Side-chain swaps in a minibinder against a DUF4240 protein

The target is a DUF4240 domain-containing protein from Bacillales: METEVLYYKKFERKVLAIDYIEWASTMLQNGISTHYLNMLASLTEPLNIFEVEEYFNRAWYELNITGPSYDESAKHYVRYLLSQIVDDPRIAIENANEVYTIVRDHFFNEEHDRWYAISEMIDDFLYGDNRDNINRSSLNQVIVQVSKQHLKTK

The starting design is a minibinder of 64 residues: SEEEKRRLLREYEEELARILAEYLRQLAEAGGGASGEVLDQIRKKYIKAQRKAEREYYAALQKA

Computed backbone of the complex, before any changes:
């Protein structure tokens, strides 16, 4: 789990104990090692969130880095959601709705109109009369293509 | 401007109130004996209208 993805979950108060362990493991895989990174990555179930967060805080102090901003974290989390859509189109509608919300709330203006249009298509499918005869598979493929286009930008 | 943002919020809240009023009117017209299909269509129209109003509000905020 990328640092920015972890931080987005923290900002949203959705972070789980396992997320910290996956983050620590990723840091170690990338050649970054500290005492508390190793302790955190070695924790096994059952997990105590208070112990996990204490080890995270100590690991974070050892790293002596600046954490990402909320907007920076959100940008990376959007790309994480898009990568999941490309890997498994069956989650396209759920993830695309979340992407639209994030792009809207964080004022990612270059992507807003694109995901606004996707949000309209999803609503027409789920709540409308589906005038264009779009089925779920076709809609998922449209969302996959828009996701790939978004991922090609920075 | 802050004045434009307050105007947009007021308009959004007024639109949400209109959408709710229309939903409640359609429920009343359908009556207690309405089929599940009729009630489902009334509910879907309500949800779609709410989500459309929300999209339009935030799009307007982007330009304010």
């Amino acid at each position: 789990m990328e640092t920015e993805v972890l931080y987005y979950k923290k900002f949203e108060r959705k972070v789980l104990a396992i997320d910290y362990i996956e983050w620590a493991s990723t840091m170690l895989q990338n050649g970054i090692s500290t005492h508390y990174l190793n302790m955190l990555a070695s924790l096994t179930e059952p997990l105590n969130i208070f112990e996990v967060e204490e080890y995270f805080n100590r690991a974070w102090y050892e790293l002596n880095i600046t954490g990402p901003s909320y907007d920076e974290s959100a940008k990376h989390y959007v790309r994480y959601l898009l990568s999941q859509i490309v890997d498994d189109p069956r989650i396209a509608i759920e993830n695309a709705n979340e992407v639209y919300t994030i792009v809207r709330d964080h004022f990612f203006n270059e992507e807003h109109d694109r995901w606004y249009a996707i949000s309209e298509m999803i609503d027409d499918f789920l709540y409308g009369d589906n005038r264009d005869n779009i089925n779920r598979s076709s809609l998922n493929q449209v969302i996959v293509q828009v996701s790939k286009q978004h991922l090609k930008t920075k | 401007s802050e004045e434009e943002k307050r105007r947009l919020l007021r308009e959004y809240e007024e639109e949400l109130a209109r959408i709710l009023a229309e939903y409640l009117r359609q429920l009343a017209e359908a009556g207690g004996g309405a089929s599940g299909e009729v009630l489902d269509q009334i509910r879907k129209k309500y949800i779609k209208a709410q989500r459309k109003a929300e999209r339009e509000y935030y799009a307007a905020l982007q330009k304010a």

The site is mostly helical. It combines an acidic group (Glu120, Asp123, Asp124), several tyrosines (Tyr100, Tyr116, Tyr127), the basic Arg104, and the polar Asn97, Asn109, His112 and Ser119. The starting binder meets it with its second helix. Residues numbered 97 or higher belong to the target, and those numbered 64 or lower to the binder.

All structures and changes in binding described here are computed predictions, and none has been measured. Each variant is made from, and compared with, the best design so far.

1. R51Q + E54K + Y58H alters three contacting residues. The binder's Arg51 hydrogen-bonds to the target's Asn97, forms a salt bridge with Asp123 and lies against Tyr127, while Glu54 pairs with Arg104 and Tyr58 rests on it. In the prediction, these swaps seem to hurt binding greatly. No reliable pose emerges, plausibly because both salt bridges are removed and a lysine is placed opposite Arg104.

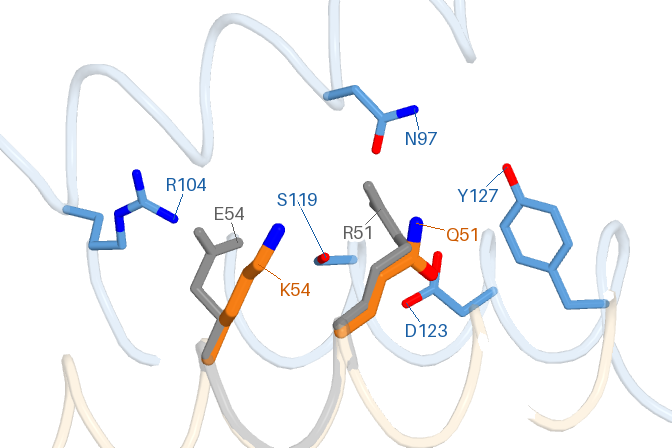
R51Q and E54K laid onto the earlier design's pose, with old side chains gray, new ones orange, and target residues, including Asn97, Arg104 and Asp123, blue. In every panel, a dashed line is a polar contact in that particular model; only those that persist from model to model count as bonds in the text.

2. K48L + Y58R + A59V replaces Lys48, which pairs with Asp124 and touches Tyr127; Tyr58, which rests on Arg104; and Ala59, which grazes His112 and Tyr116. The set seems to diminish predicted affinity sharply. The binder cannot be placed with confidence, so repulsion between Arg58 and the target's Arg104 is only a possible explanation.

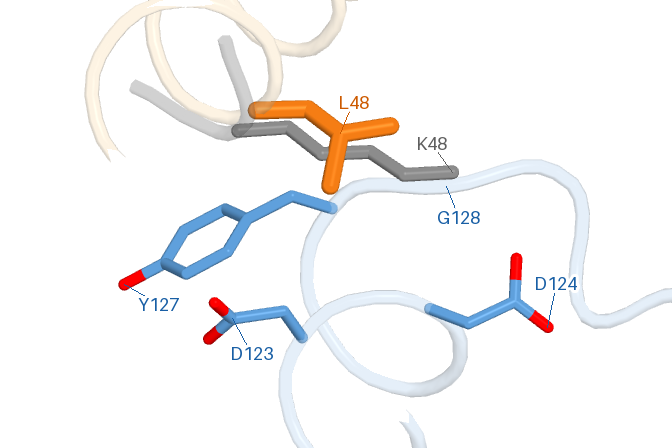
K48L beside the target's Asp123, Asp124 and Tyr127.

3. K5R + K48Y + Q62R changes Lys5, which has no stable target contact; Lys48, the partner of Asp124; and Gln62, which hydrogen-bonds to Asn109 and His112. The modelled hold on the target is much tighter, and this becomes the best design so far. Tyr48 lies against Asp123, Tyr127 and Gly128, while Arg62 bonds to Asn109 and touches His112. A broad ring may serve position 48 better than a salt bridge, although this variant cannot divide the credit.

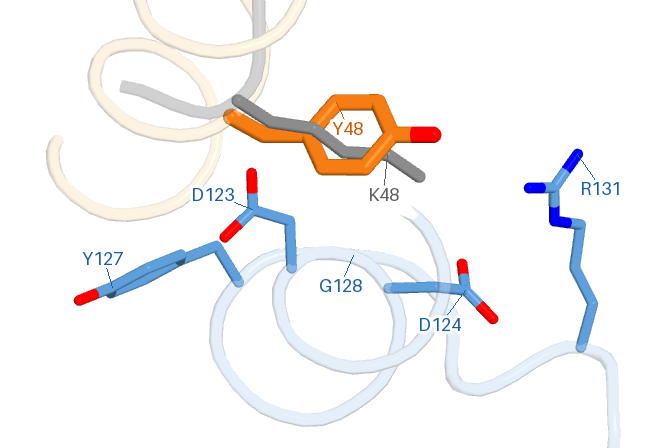
K48Y beside the target's Asp123, Asp124, Tyr127 and Gly128.

4. R5K + D40E + Y48K alters two residues without stable contacts, together with the tyrosine that covers Asp123, Tyr127 and Gly128. Predicted binding suffers greatly. Lys48 recovers its salt bridge with Asp124 but does not pack against Asp123 or Gly128. As neither other swap engages the target, the missing ring is the likeliest cause.

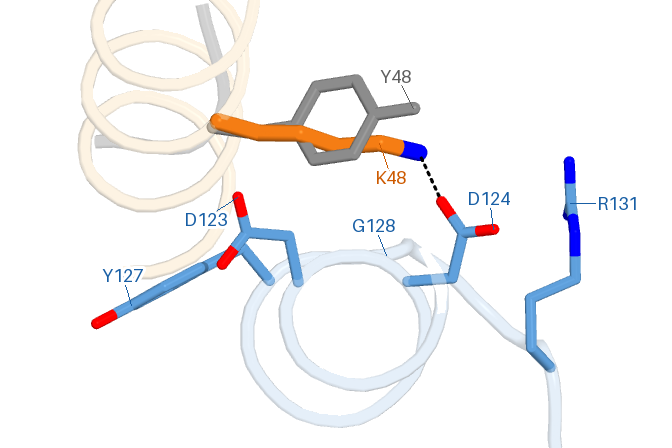
Y48K beside the target's Asp123, Asp124, Tyr127 and Gly128.

5. R51Y + R55L + E56W replaces both arginines that pair with Asp123, along with Glu56, which grazes Tyr116. Arg55 also hydrogen-bonds to Ser119 and lies against Tyr100, Tyr116 and Glu120. Computed affinity falls steeply, and no dependable pose is found. Uncharged side chains probably leave the target's acidic group without the partners it needs.

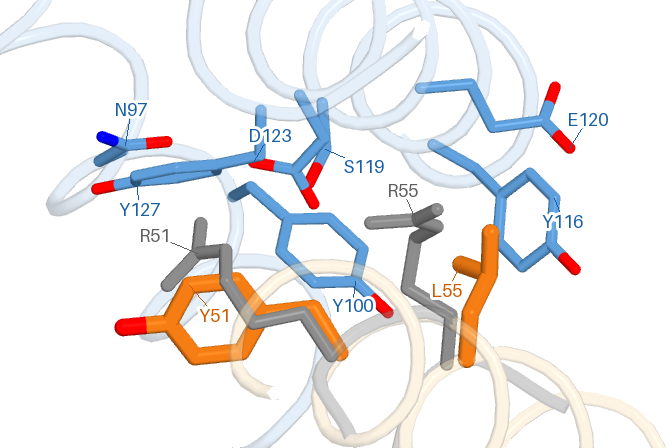
R55L and R51Y laid onto the earlier design's pose, near the target's Asn97, Tyr116, Ser119 and Asp123.

6. K44R + R51M + Y58H changes Lys44 on Tyr127, Arg51 at Asn97 and Asp123, and Tyr58 on Arg104. The predicted hold is much looser. Arg44 gains a hydrogen bond to the Leu126 backbone, and His58 still touches Arg104. Met51 preserves the packing but loses the hydrogen bond and salt bridge, and Arg55 loses its bond to Ser119. This suggests that packing alone is insufficient at position 51.

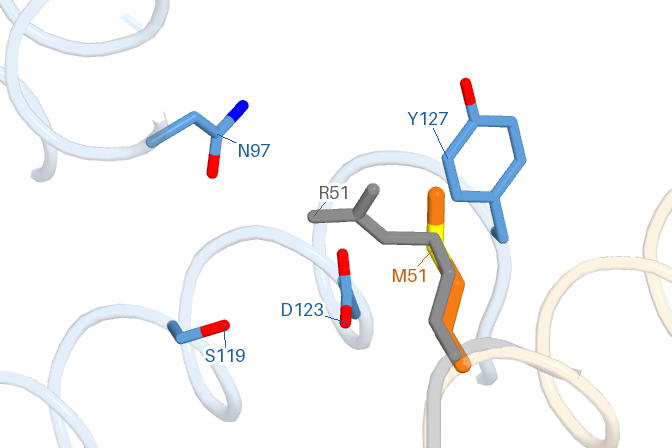
R51M among the target's Asn97, Ser119, Asp123 and Tyr127.

7. K44Y + R51K + Y58W revisits the same positions, whose partners include Tyr127, Asp123 and Arg104 respectively. The swaps seem to hurt modelled binding severely, and the binder's placement becomes uncertain. Lysine keeps the charge at position 51 but may lack the reach and branched hydrogen bonding of arginine. The two bulky rings could also contribute.

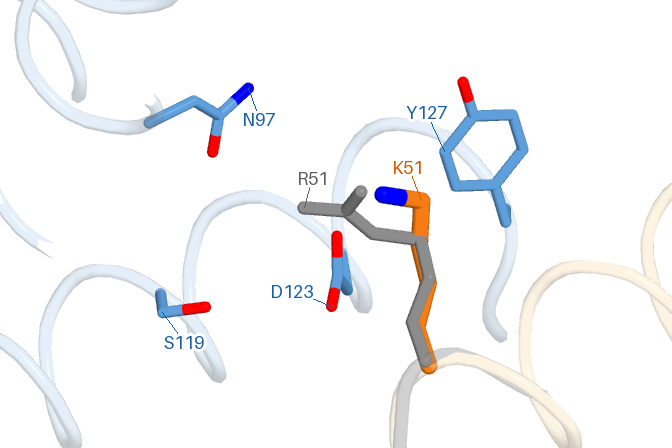
R51K among the target's Asn97, Ser119, Asp123 and Tyr127.

8. K44R + R55G + Y58F alters the lysine on Tyr127, the arginine bonded to Ser119 and Asp123, and the tyrosine on Arg104. Expected affinity drops sharply, with no trustworthy pose to inspect. Glycine is the most drastic of the swaps, since it deletes a widely connected side chain and tends to destabilize helices, but its effect is not isolated.

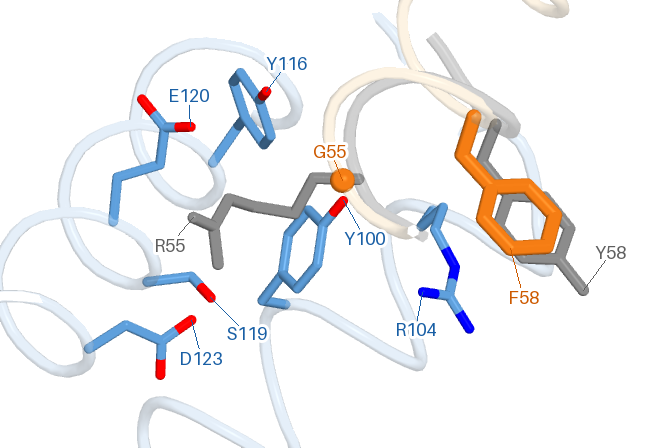
R55G and Y58F near the target's Tyr100, Arg104, Ser119 and Asp123.

9. R55I + E56L + Y58N replaces Arg55 at Ser119 and Asp123, Glu56 at the edge of Tyr116, and Tyr58 on Arg104. It leaves the computed hold far looser and the pose unresolved. Isoleucine cannot supply the polar bonds of arginine, and asparagine offers Arg104 no ring, so either loss may matter.

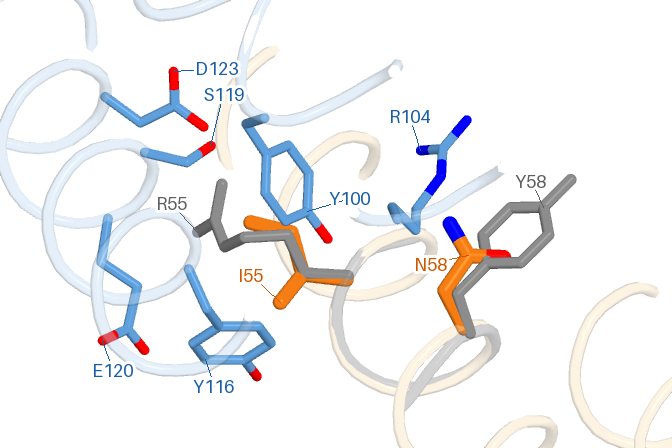
R55I and Y58N laid onto the earlier design's pose, near the target's Arg104, Tyr116 and Asp123.

10. Y48R + R55K + R62V changes Tyr48 beside Tyr127 and Gly128, Arg55 at Ser119 and Asp123, and Arg62 at Asn109 and His112. Predicted binding is badly hurt. Arg48, Lys52 and Lys55 all form salt bridges with Glu120, and Lys55 retains its bonds to Ser119 and Asp123. However, Val62 trades its former partners for Phe107, and Arg51 loses Asn97. Extra charge pairs apparently cannot offset the lost ring and hydrogen bonds.

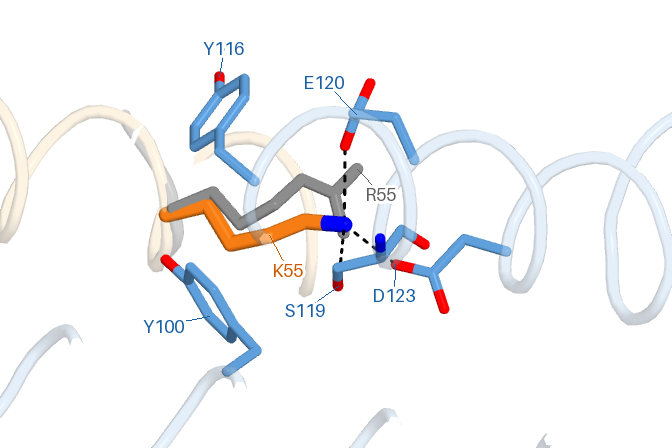
R55K beside the target's Tyr116, Ser119, Glu120 and Asp123.

11. K45E + I47K + E56D alters Ile47, which rests on Tyr127, and Lys45 and Glu56, which brush Tyr127 and Tyr116 respectively. The combination seems to diminish predicted affinity greatly. Lys47 still meets Tyr127, Asp56 still brushes Tyr116, and Glu45 has no stable contact. These small differences do not explain the loss, though a charge may fit poorly at position 47.

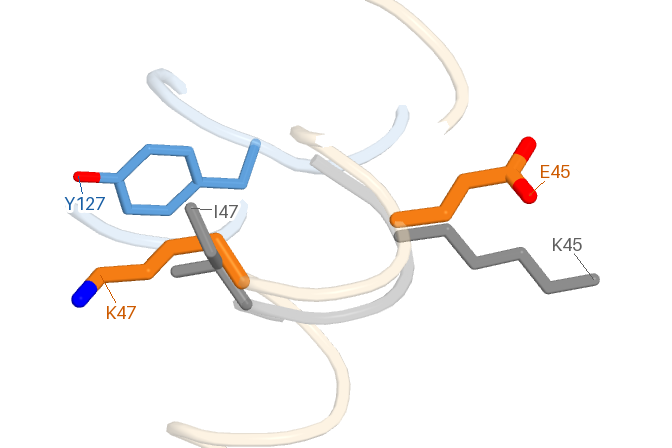
I47K and K45E beside the target's Tyr127.

12. E54Y + Y58D + R62Y replaces both partners of Arg104 and the arginine bonded to Asn109. The modelled hold becomes much looser, and no convincing pose remains. Removing both the salt bridge and the ring from around Arg104 may be responsible, with an acid at position 58 apparently no substitute.

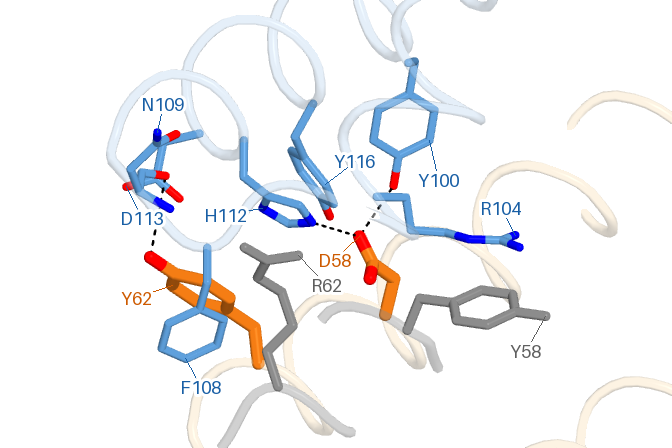
R62Y and Y58D near the target's Arg104, Asn109 and His112.

13. L20E + Y46F + Y58F changes Leu20 and Tyr46, neither in stable contact with the target, and Tyr58 on Arg104. The swaps seem to help predicted binding, and all are carried forward in the best design so far. Phe58 rests on Arg104 as tyrosine does, suggesting that the hydroxyl is dispensable, while Glu20 and Phe46 gain no contacts. The contacts do not reveal the source of the gain.

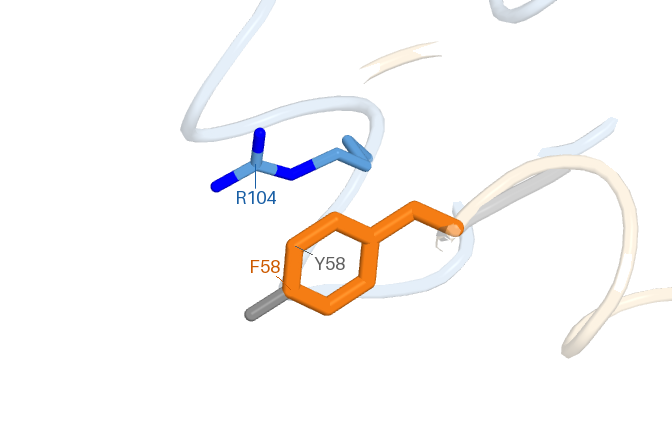
Y58F beside the target's Arg104.

14. R5K + D40E + R43E alters three residues that make no lasting contact with the target. It seems to leave computed affinity about intact and is not retained. The new side chains likewise stay off the target. Because R5K and D40E are tolerated here, the case that Y48K causes the loss in variant 4 grows stronger.

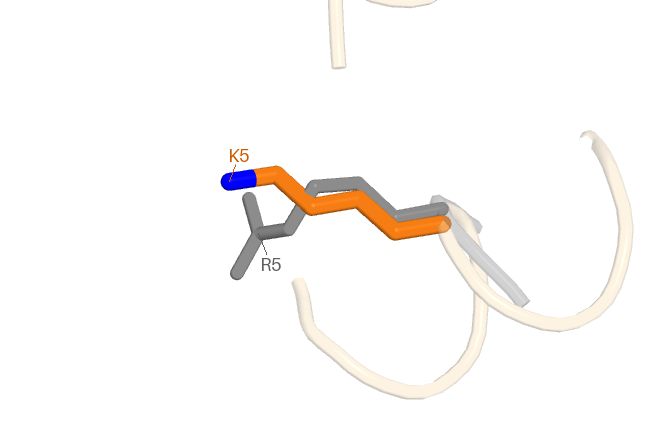
R5K, with no target residue close enough to be drawn.

15. K44Y + Y48K + F58Y replaces Lys44 and Tyr48, both on Tyr127, and Phe58 on Arg104. It leaves the predicted hold looser. Tyr44 and Tyr58 keep those partners, and Lys48 pairs with Asp124, but the packing of position 48 against Asp123 and Gly128 is gone, as is that of Arg51 against Tyr127. The result again fits a preference for a ring at position 48.

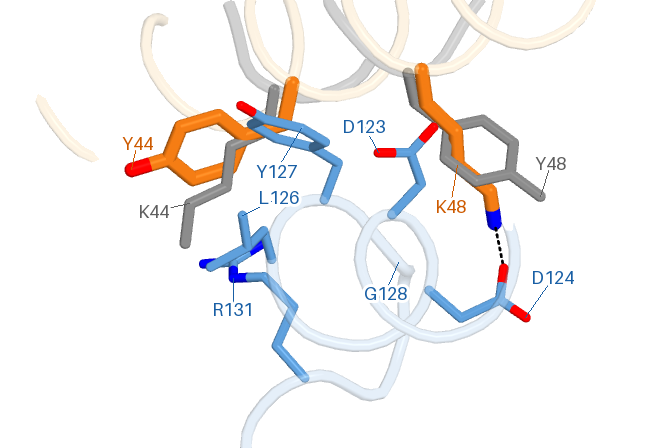
Y48K and K44Y near the target's Asp124, Tyr127 and Gly128.

16. I47M + E54R + A59N changes Ile47 on Tyr127, Glu54 in its salt bridge with Arg104, and Ala59 at the edge of Tyr116. Modelled binding suffers greatly. Met47 keeps Tyr127 and Asn59 settles against Tyr116, but Arg54 brings a positive charge close to Arg104. Turning that attraction into repulsion is the most plausible cause.

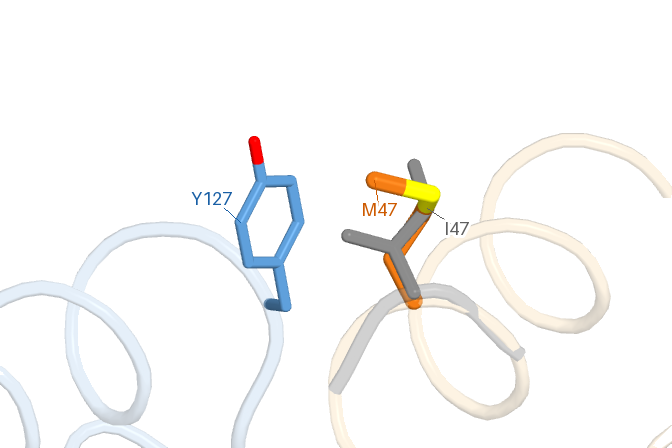
I47M beside the target's Tyr127.

17. K44H + I47V + F58R alters two residues lying on Tyr127 and the ring on Arg104. It seems to diminish predicted affinity sharply. All three new side chains retain their partners, but Arg58 sets its charge beside Arg104, and Arg62 loses its hydrogen bond to Asn109. Repulsion is again a likely contributor, consistent with variant 2.

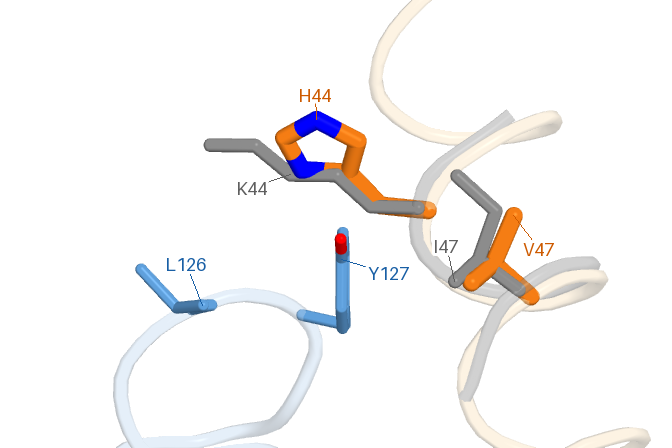
K44H and I47V beside the target's Leu126 and Tyr127.

The best design overall is variant 13, which carries K5R + L20E + Y46F + K48Y + Y58F + Q62R relative to the start: SEEERRRLLREYEEELARIEAEYLRQLAEAGGGASGEVLDQIRKKFIYAQRKAEREYFAALRKA

Its interface is modelled with confidence, and it is predicted to bind far better than the starting design.

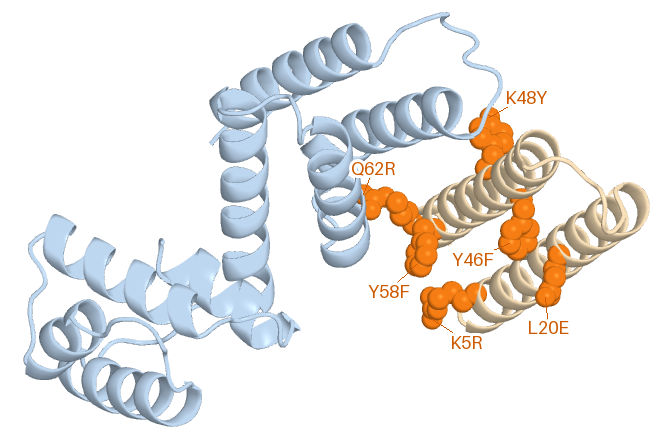
The whole final complex, with the target pale blue, the binder pale orange, and side chains that differ from the start as orange spheres.

The predictions favor an interface carried by one face of the binder's second helix. At its center, Arg51 and Arg55 both pair with the target's Asp123 and hydrogen-bond to Asn97 and Ser119 respectively. Every variant that replaces either, even with lysine, fares much worse, although always in company with other swaps. Toward one end, tyrosine at position 48 is the best-supported improvement, covering Asp123, Tyr127 and Gly128, while Lys44 and the hydrophobic Ile47 add packing against Tyr127.

Toward the other end, the predictions favor an acid at position 54 and an uncharged aromatic ring at position 58, phenylalanine in the best design, both meeting Arg104. Position 62 appears suited to a long polar side chain that reaches Asn109 and His112, though the advantage of arginine over glutamine is not isolated. Positions 5, 40 and 43 seem comparatively tolerant. The changes to avoid are positive charge facing Arg104, loss of either central arginine, and trading the ring at position 48 for another salt bridge.